The target is a response regulator from unclassified Roseateles.

Target sequence: MRKQLLLIESRTDIRSFLRARLEAEDVDILECADAATGEILARSCRPDAVVLDRFMPGPIDGMELCRRIKADPSLWRTRILMLGADQFEDIVIDLAEGADEYLPQSCAPEHVQQQLSAWLEDVPETILDISL

Starting nanobody, numbered sequentially along the chain: QVQLQESGGGLVQAGGSLRLSCAASGTIFRILASGWYRQAPGKEREFVAAILRTGYTLYADSVKGRFTISRDNAKNTVYLQMNSLKPEDTAVYYCAVVDRGGGRGRIERYWGQGTQVTVSS

Predicted starting complex, target first:
Amino acid sequence: MRKQLLLIESRTDIRSFLRARLEAEDVDILECADAATGEILARSCRPDAVVLDRFMPGPIDGMELCRRIKADPSLWRTRILMLGADQFEDIVIDLAEGADEYLPQSCAPEHVQQQLSAWLEDVPETILDISL
Amino acid sequence: QVQLQESGGGLVQAGGSLRLSCAASGTIFRILASGWYRQAPGKEREFVAAILRTGYTLYADSVKGRFTISRDNAKNTVYLQMNSLKPEDTAVYYCAVVDRGGGRGRIERYWGQGTQVTVSS
């Protein structure tokens, strides 16, 4: 079955870059620019992966949305890539709120694409741990 | 529980190099980040460098260009190559690992016992 990706990212150039590169990888891509729409799409579509902008405008920021998605039992399979600050203690906080992986917003969009491609390739993780 | 063992510290003259290692063992689920902190006598512990599971590396400004963090996932080991050492780099260096417990377990940060690095002028 095709994997489903949800992009919750206000930066239009990043969304456009990721859509263009990932459409060739046999994935269904949903996107939005705000957290309220993102929450609705996440709950209704139950995506395999979410790219989540930590610093979205509006009353709900990316950390709050991450917490809400991870608290929803129906979204237990959904993995979250958080795009945020480049300070390590902030990264640890966001990981503690449930983000599965993290990249600074300052990194090149190709890094985001590479991480998403690894998730979407259905490659088992063979390092020392088995994720449940 | 994750256990961390640092090695590679010692005494070195200014301008010299050292390579620190930190081997992780025990019950390891999913290491999301590994890194190094240091604490000089009378000072607070400060961040030095980290490597994220994504491969992205972070450095404190004071060590950029001189220190390089790397890892060997097959050995669950993270390294800190320290070049052009200065007396100001003298500290106990602590390895830290951020691990997500089994299933949707909590994030836990584990610390090593530390290894002394002394840079003489």

All structures here are computed, so every effect on binding is a prediction rather than a measurement.

## Candidate 1: R53Y

R53Y, in CDR2, is predicted to weaken binding greatly compared with the starting design, which remains the template. Binder Arg53 forms a salt bridge with target Glu101, which a neutral tyrosine cannot keep. The candidate has no reliable modeled placement, so lost charge and ring bulk are only possible causes.

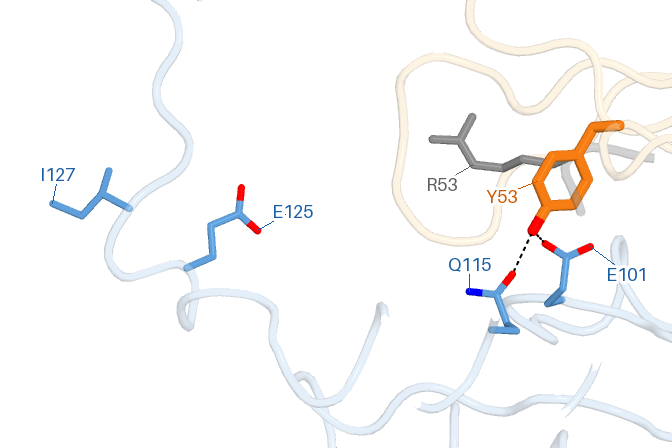
R53Y near target Glu101 and Glu125, with the old side chain gray, the new one orange and target residues blue. The close-ups each come from a single predicted structure, whose polar contacts are dashed; some don't hold up in repeat predictions, and the text doesn't count them.

## Candidate 2: L58F and G102D

Together, L58F in CDR2 and G102D in CDR3 are predicted to weaken binding. Binder Leu58 rests against target Asp86 and Phe88. Its replacement reaches Phe88, Ile91 and Pro104, while binder Tyr37 loses its packing with Phe88, perhaps through crowding. The new Asp102 finds no lasting partner. Neither substitution is kept.

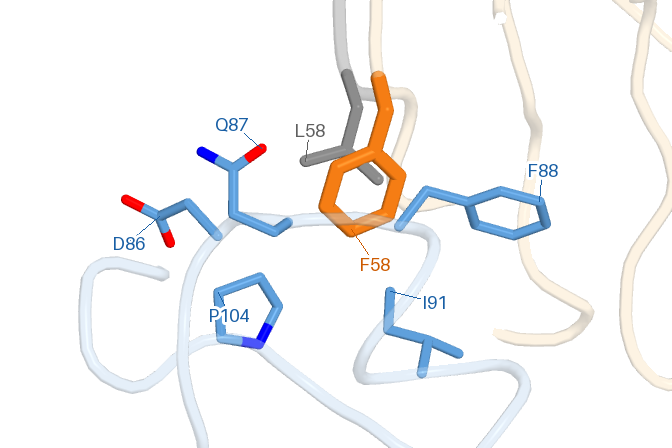
L58F beside target Asp86, Phe88, Ile91 and Pro104.

## Candidate 3: L52M, Y56L and R104M

Combining L52M, Y56L and R104M is predicted to weaken binding sharply, so the template stands. In CDR2, Leu52 originally covers target Phe88 and Ile91, and Tyr56 lies against Leu103, Pro104 and Cys107. In CDR3, Arg104 hydrogen-bonds to the target's Trp76 backbone, though near the like-charged Lys70. The new complex is too uncertain to show which change matters.

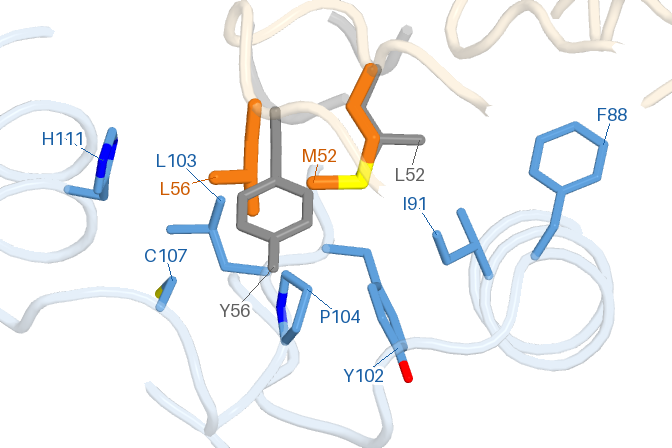
Y56L and L52M with target Phe88, Ile91, Leu103, Pro104 and Cys107.

## Candidate 4: G102P and I107P

The CDR3 substitutions G102P and I107P are predicted to strengthen binding, and both enter the template. Binder Pro107 touches target Leu95 and Ala96 just as isoleucine does, and Pro102 makes no stable contact.

The nanobody shifts, however. Its Arg106 gains a salt bridge to target Glu97, and its Arg30 trades Glu125 for Asp100. Proline restricts backbone motion, so one or both substitutions may favor a loop shape that suits this surface.

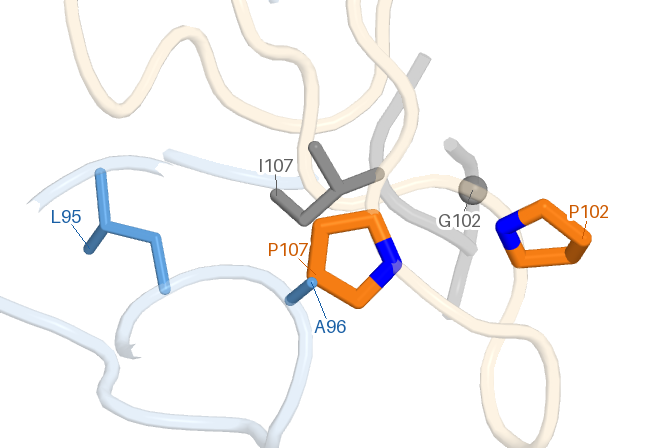
I107P and G102P, shown with target Leu95 and Ala96.

## Candidate 5: T54S and P107I

T54S with the reversal P107I is predicted to weaken binding, and the pair is dropped. Thr54, in CDR2, fits against target Glu101, Leu103 and Gln115 and hydrogen-bonds to the Tyr102 backbone. Serine, a methyl group smaller, makes only a backbone hydrogen bond to Glu101. Binder Ile107 keeps proline's partners but may loosen the loop, so either change could be responsible.

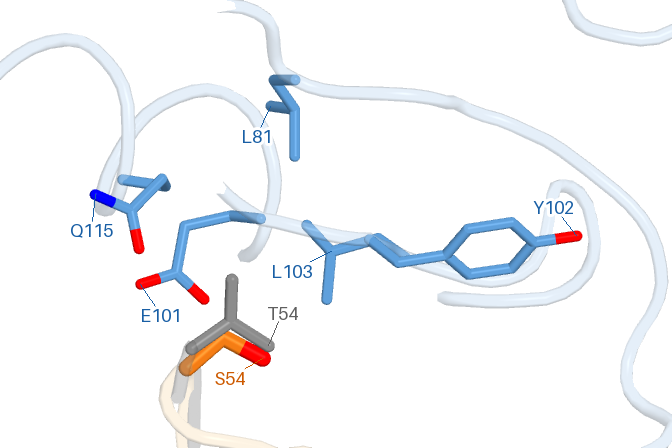
T54S among target Glu101, Tyr102, Leu103 and Gln115.

## Candidate 6: R106K

In CDR3, R106K is predicted to weaken binding. Binder Arg106 forms a salt bridge with target Glu97, whereas lysine only grazes Ala96 and Glu97. Both are positive, so arginine's longer reach and broader charged group probably matter. The template keeps arginine.

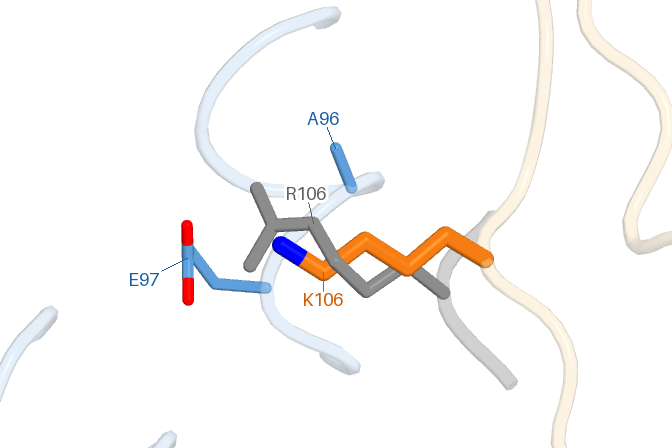
R106K next to target Ala96 and Glu97.

## Candidate 7: L32M and L52I

L32M in CDR1 and L52I in CDR2 are jointly predicted to weaken binding substantially, and neither is retained. Binder position 32 keeps target Leu95 but loses Asp100, while position 52 keeps Ile91 and Tyr102 but loses Phe88. Binder Arg30 also loses its bridge to Asp100. Both replacements are hydrophobic, which suggests that shape matters at one or both sites.

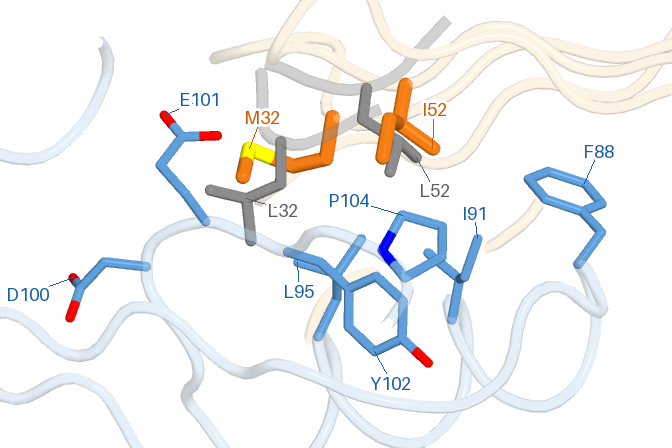
L52I and L32M with target Phe88, Ile91, Leu95 and Asp100.

## Candidate 8: T54Y

On its own, T54Y is predicted to weaken binding greatly, so threonine stays. The tyrosine reaches target Ala118 and Trp119 and hydrogen-bonds to Asp122, but gives up Leu103 and the bond to the Tyr102 backbone. Binder Tyr56 loses Leu103 too. The new, more distant contacts apparently cannot replace threonine's close fit against the target strand.

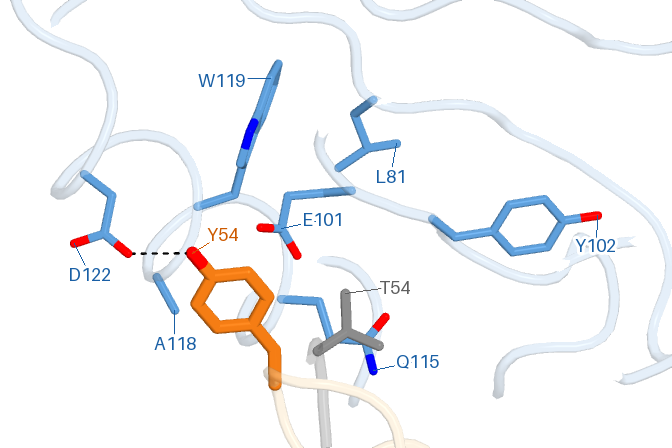
T54Y near target Tyr102, Gln115, Ala118, Trp119 and Asp122.

## Candidate 9: D99Y

The CDR3 substitution D99Y is predicted to weaken binding, leaving the template unchanged. Neither side chain holds a contact with the target, so direct interactions do not explain the result. An indirect effect is possible, since binder Arg30 loses its salt bridge to target Asp100.

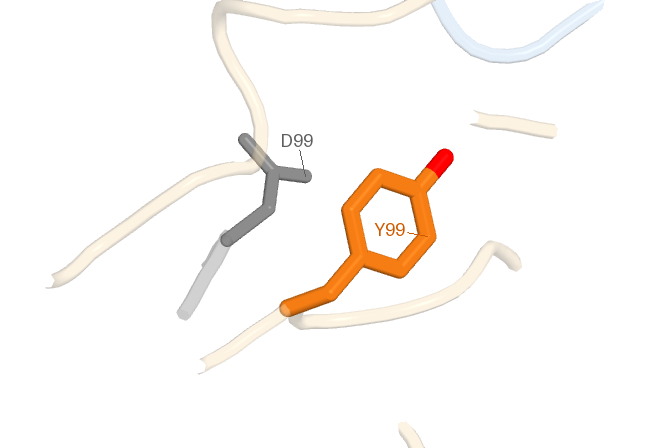
D99Y, with no target residue near enough to draw.

## Candidate 10: V98F and R109G

Pairing V98F with R109G is predicted to weaken binding severely, and both are discarded. In the template, both CDR3 residues touch target Val92, and Arg109 also forms a salt bridge with Glu89. Glycine cannot make that bridge, and phenylalanine may crowd the helix, but there is no dependable modeled complex to separate these effects.

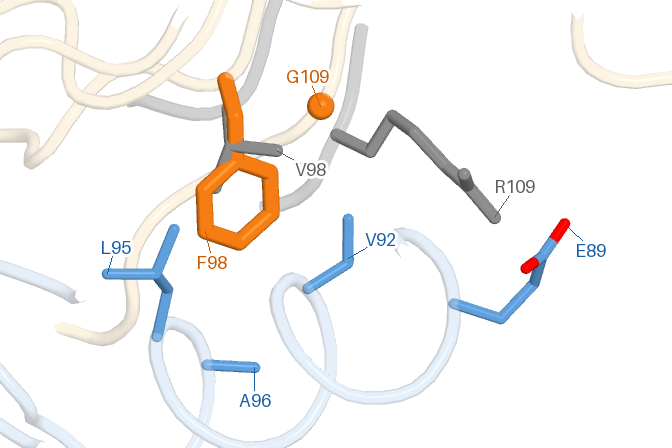
V98F and R109G by target Glu89, Val92, Leu95 and Ala96.

## Candidate 11: A33Y

A33Y, in CDR1, is predicted to weaken binding greatly. Binder Ala33 sits against target Phe88, which several other binder residues also surround. A tyrosine probably has no room there, although the candidate cannot be positioned with confidence. Alanine remains.

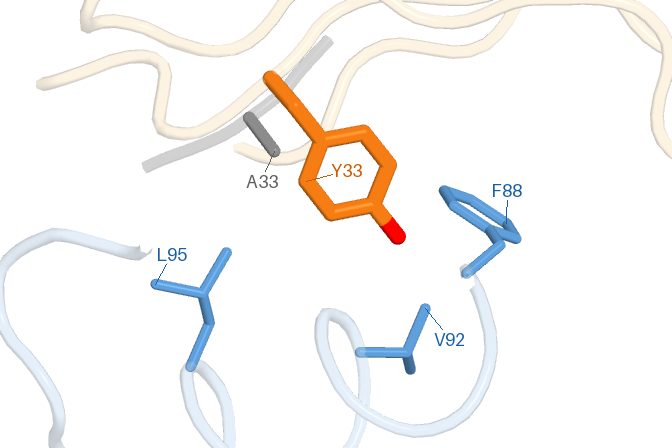
A33Y beside target Phe88, Val92 and Leu95.

## Candidate 12: R30Q and Y56S

R30Q and Y56S together are predicted to weaken binding sharply and are not adopted. Arg30, in CDR1, bridges to target Asp100 and Asp129 despite the nearby positive Arg79. Binder Tyr56 covers target Leu103, Pro104, Cys107 and His111. Removing the charge, the ring or both could explain why no convincing bound arrangement emerges.

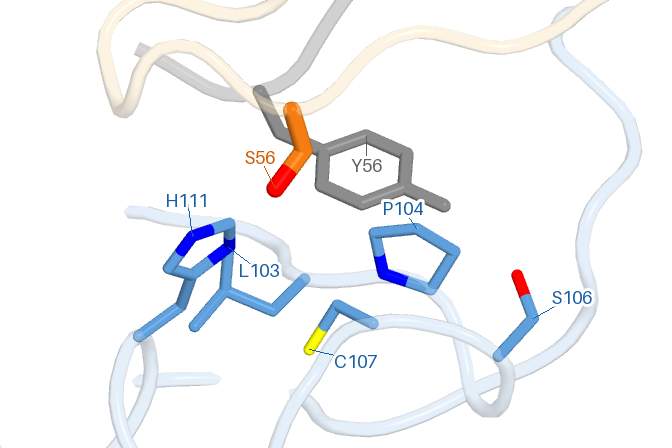
Y56S with target Leu103, Pro104, Cys107 and His111.

## Candidate 13: Y56S and V98E

Y56S, now with V98E, is predicted to weaken binding greatly, and the template stands. Of tyrosine's four partners, binder Ser56 keeps only target Pro104, and the nanobody shifts. Binder Glu98 still touches target Val92, placing a charge against a hydrophobic side chain. Both Ser56 candidates point to a need for the ring, though neither isolates it.

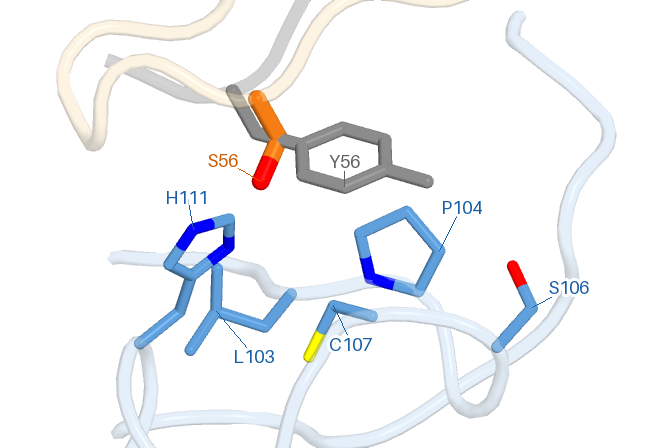
Y56S near target Pro104 and its neighbors Leu103, Cys107 and His111.

## Candidate 14: R53Y

Made in the proline-containing template, R53Y is again predicted to weaken binding severely and is set aside. Binder Arg53 packs and pairs with target Glu101, although it lies near Arg79. Tyrosine once more yields no trustworthy placement, suggesting that it suits this position poorly with either version of CDR3.

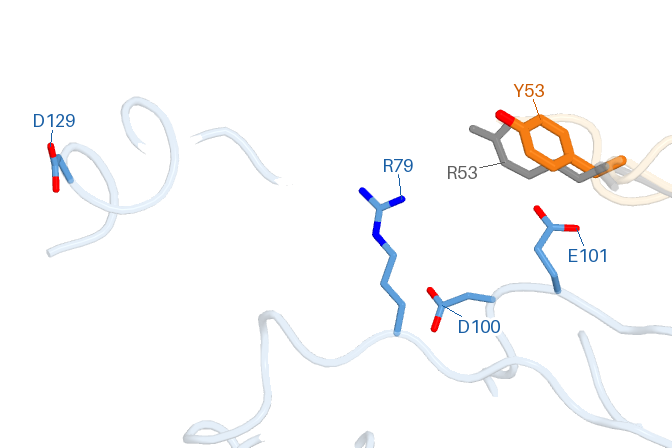
R53Y among target Arg79, Asp100, Glu101 and Asp129.

## Candidate 15: R53G, D99Y and G103D

The combination of R53G, D99Y and G103D is predicted to strengthen binding, and all three join the template. Binder Gly53 only brushes target Glu101, while Tyr99 and Asp103 in CDR3 have no persistent partners. The nanobody shifts, its Thr54 gaining a backbone hydrogen bond to Glu101 and its Leu58 regaining target Phe88.

The salt bridge from position 53 therefore appears dispensable here. Glycine may let CDR2 settle against the strand where tyrosine cannot, while removing repulsion from target Arg79. Still, no single substitution can take the credit, and D99Y alone is unfavorable in candidate 9.

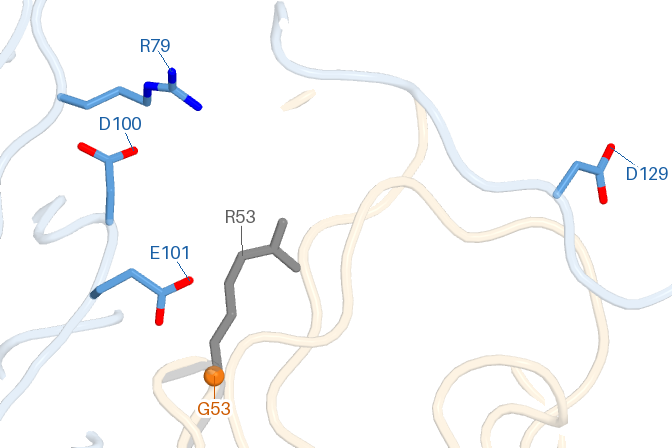
R53G among target Arg79, Asp100, Glu101 and Asp129.

## Candidate 16: T54R and R109Y

T54R plus R109Y is predicted to weaken binding substantially, so neither carries forward. Binder Arg54 touches only target Gln115, losing threonine's hydrogen bonds to Glu101 and Tyr102. Binder Tyr109 meets target Val92 but lacks the salt bridge to Glu89. The binder's Leu52 and Leu58 also come away from Phe88, so the cost may be spread across several sites.

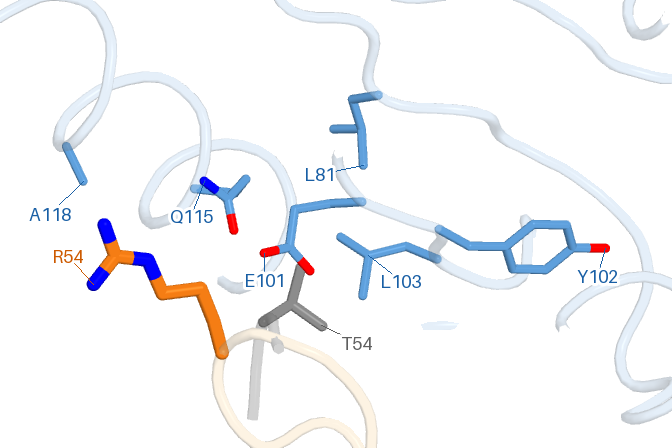
T54R with target Glu101, Tyr102, Leu103 and Gln115.

## Candidate 17: Y56F

Y56F is predicted to strengthen binding and becomes part of the template. Binder Phe56 retains target Leu103, Pro104, Cys107 and His111, so its list of partners does not explain the gain. This largely nonpolar patch may prefer a ring without a hydroxyl. Elsewhere, packing increases at target Glu89, Val92 and Leu95 and decreases at Asp86 and Tyr102.

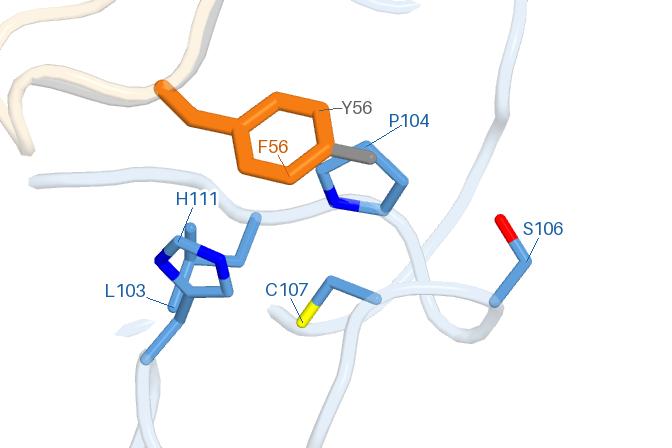
Y56F against target Leu103, Pro104, Cys107 and His111.

## Candidate 18: G53S and F56Y

G53S with the reversal F56Y is predicted to weaken binding greatly, and neither is kept. Binder Ser53 gains a hydrogen bond to target Glu101, but neighboring Thr54 loses its bonds to Glu101 and Tyr102, and binder Tyr56 misses target His111. The loss exceeds the gain from Y56F, suggesting that serine adds a cost of its own.

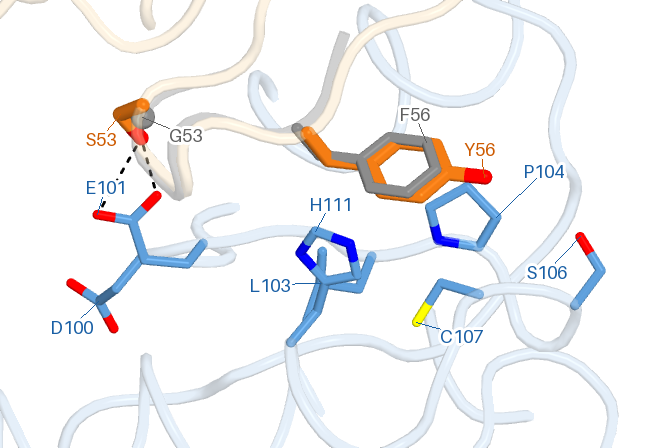
F56Y and G53S with target Glu101, Leu103, Pro104 and His111.

## The final design

Candidate 17 is the best overall, and is predicted to bind far more strongly than the starting nanobody. It carries R53G, Y56F, D99Y, G102P, G103D and I107P.

Final sequence: QVQLQESGGGLVQAGGSLRLSCAASGTIFRILASGWYRQAPGKEREFVAAILGTGFTLYADSVKGRFTISRDNAKNTVYLQMNSLKPEDTAVYYCAVVYRGPDRGRPERYWGQGTQVTVSS

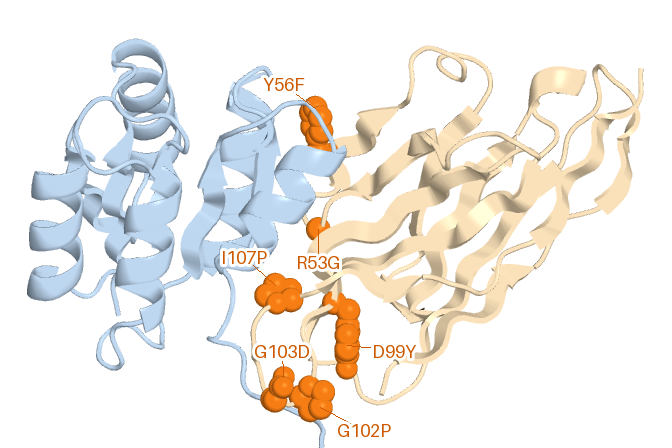
The final complex, with the target pale blue, the binder pale orange and side chains that differ from the start as orange spheres.

The predictions favor a close, mostly hydrophobic enclosure of target Phe88 by binder Ala33, Tyr37, Phe47, Ala50, Leu52 and Leu58. Along the same helix, binder Leu32, Val98 and Pro107 cover target Val92, Leu95 and Ala96. At the target's Glu101 to Pro104 strand, they favor a compact, hydrogen-bonding Thr54 and a nonpolar aromatic Phe56. Binder arginines meet the acidic residues: Arg30 pairs with Glu101 and Glu125, Arg106 with Glu97, and Arg109 with Glu89. Gly53 and the CDR3 prolines are supported only as parts of combinations.

In the binder, the predictions argue against tyrosine at 33, 53 or 54 and lysine at 106. Combined substitutions also caution against losing the ring at 56, reshaping Leu52 or removing the charges at 30 and 109. Above all, they favor preserving the fit around target Phe88 and the hydrogen bonds to the strand over reaching for new contacts with larger side chains.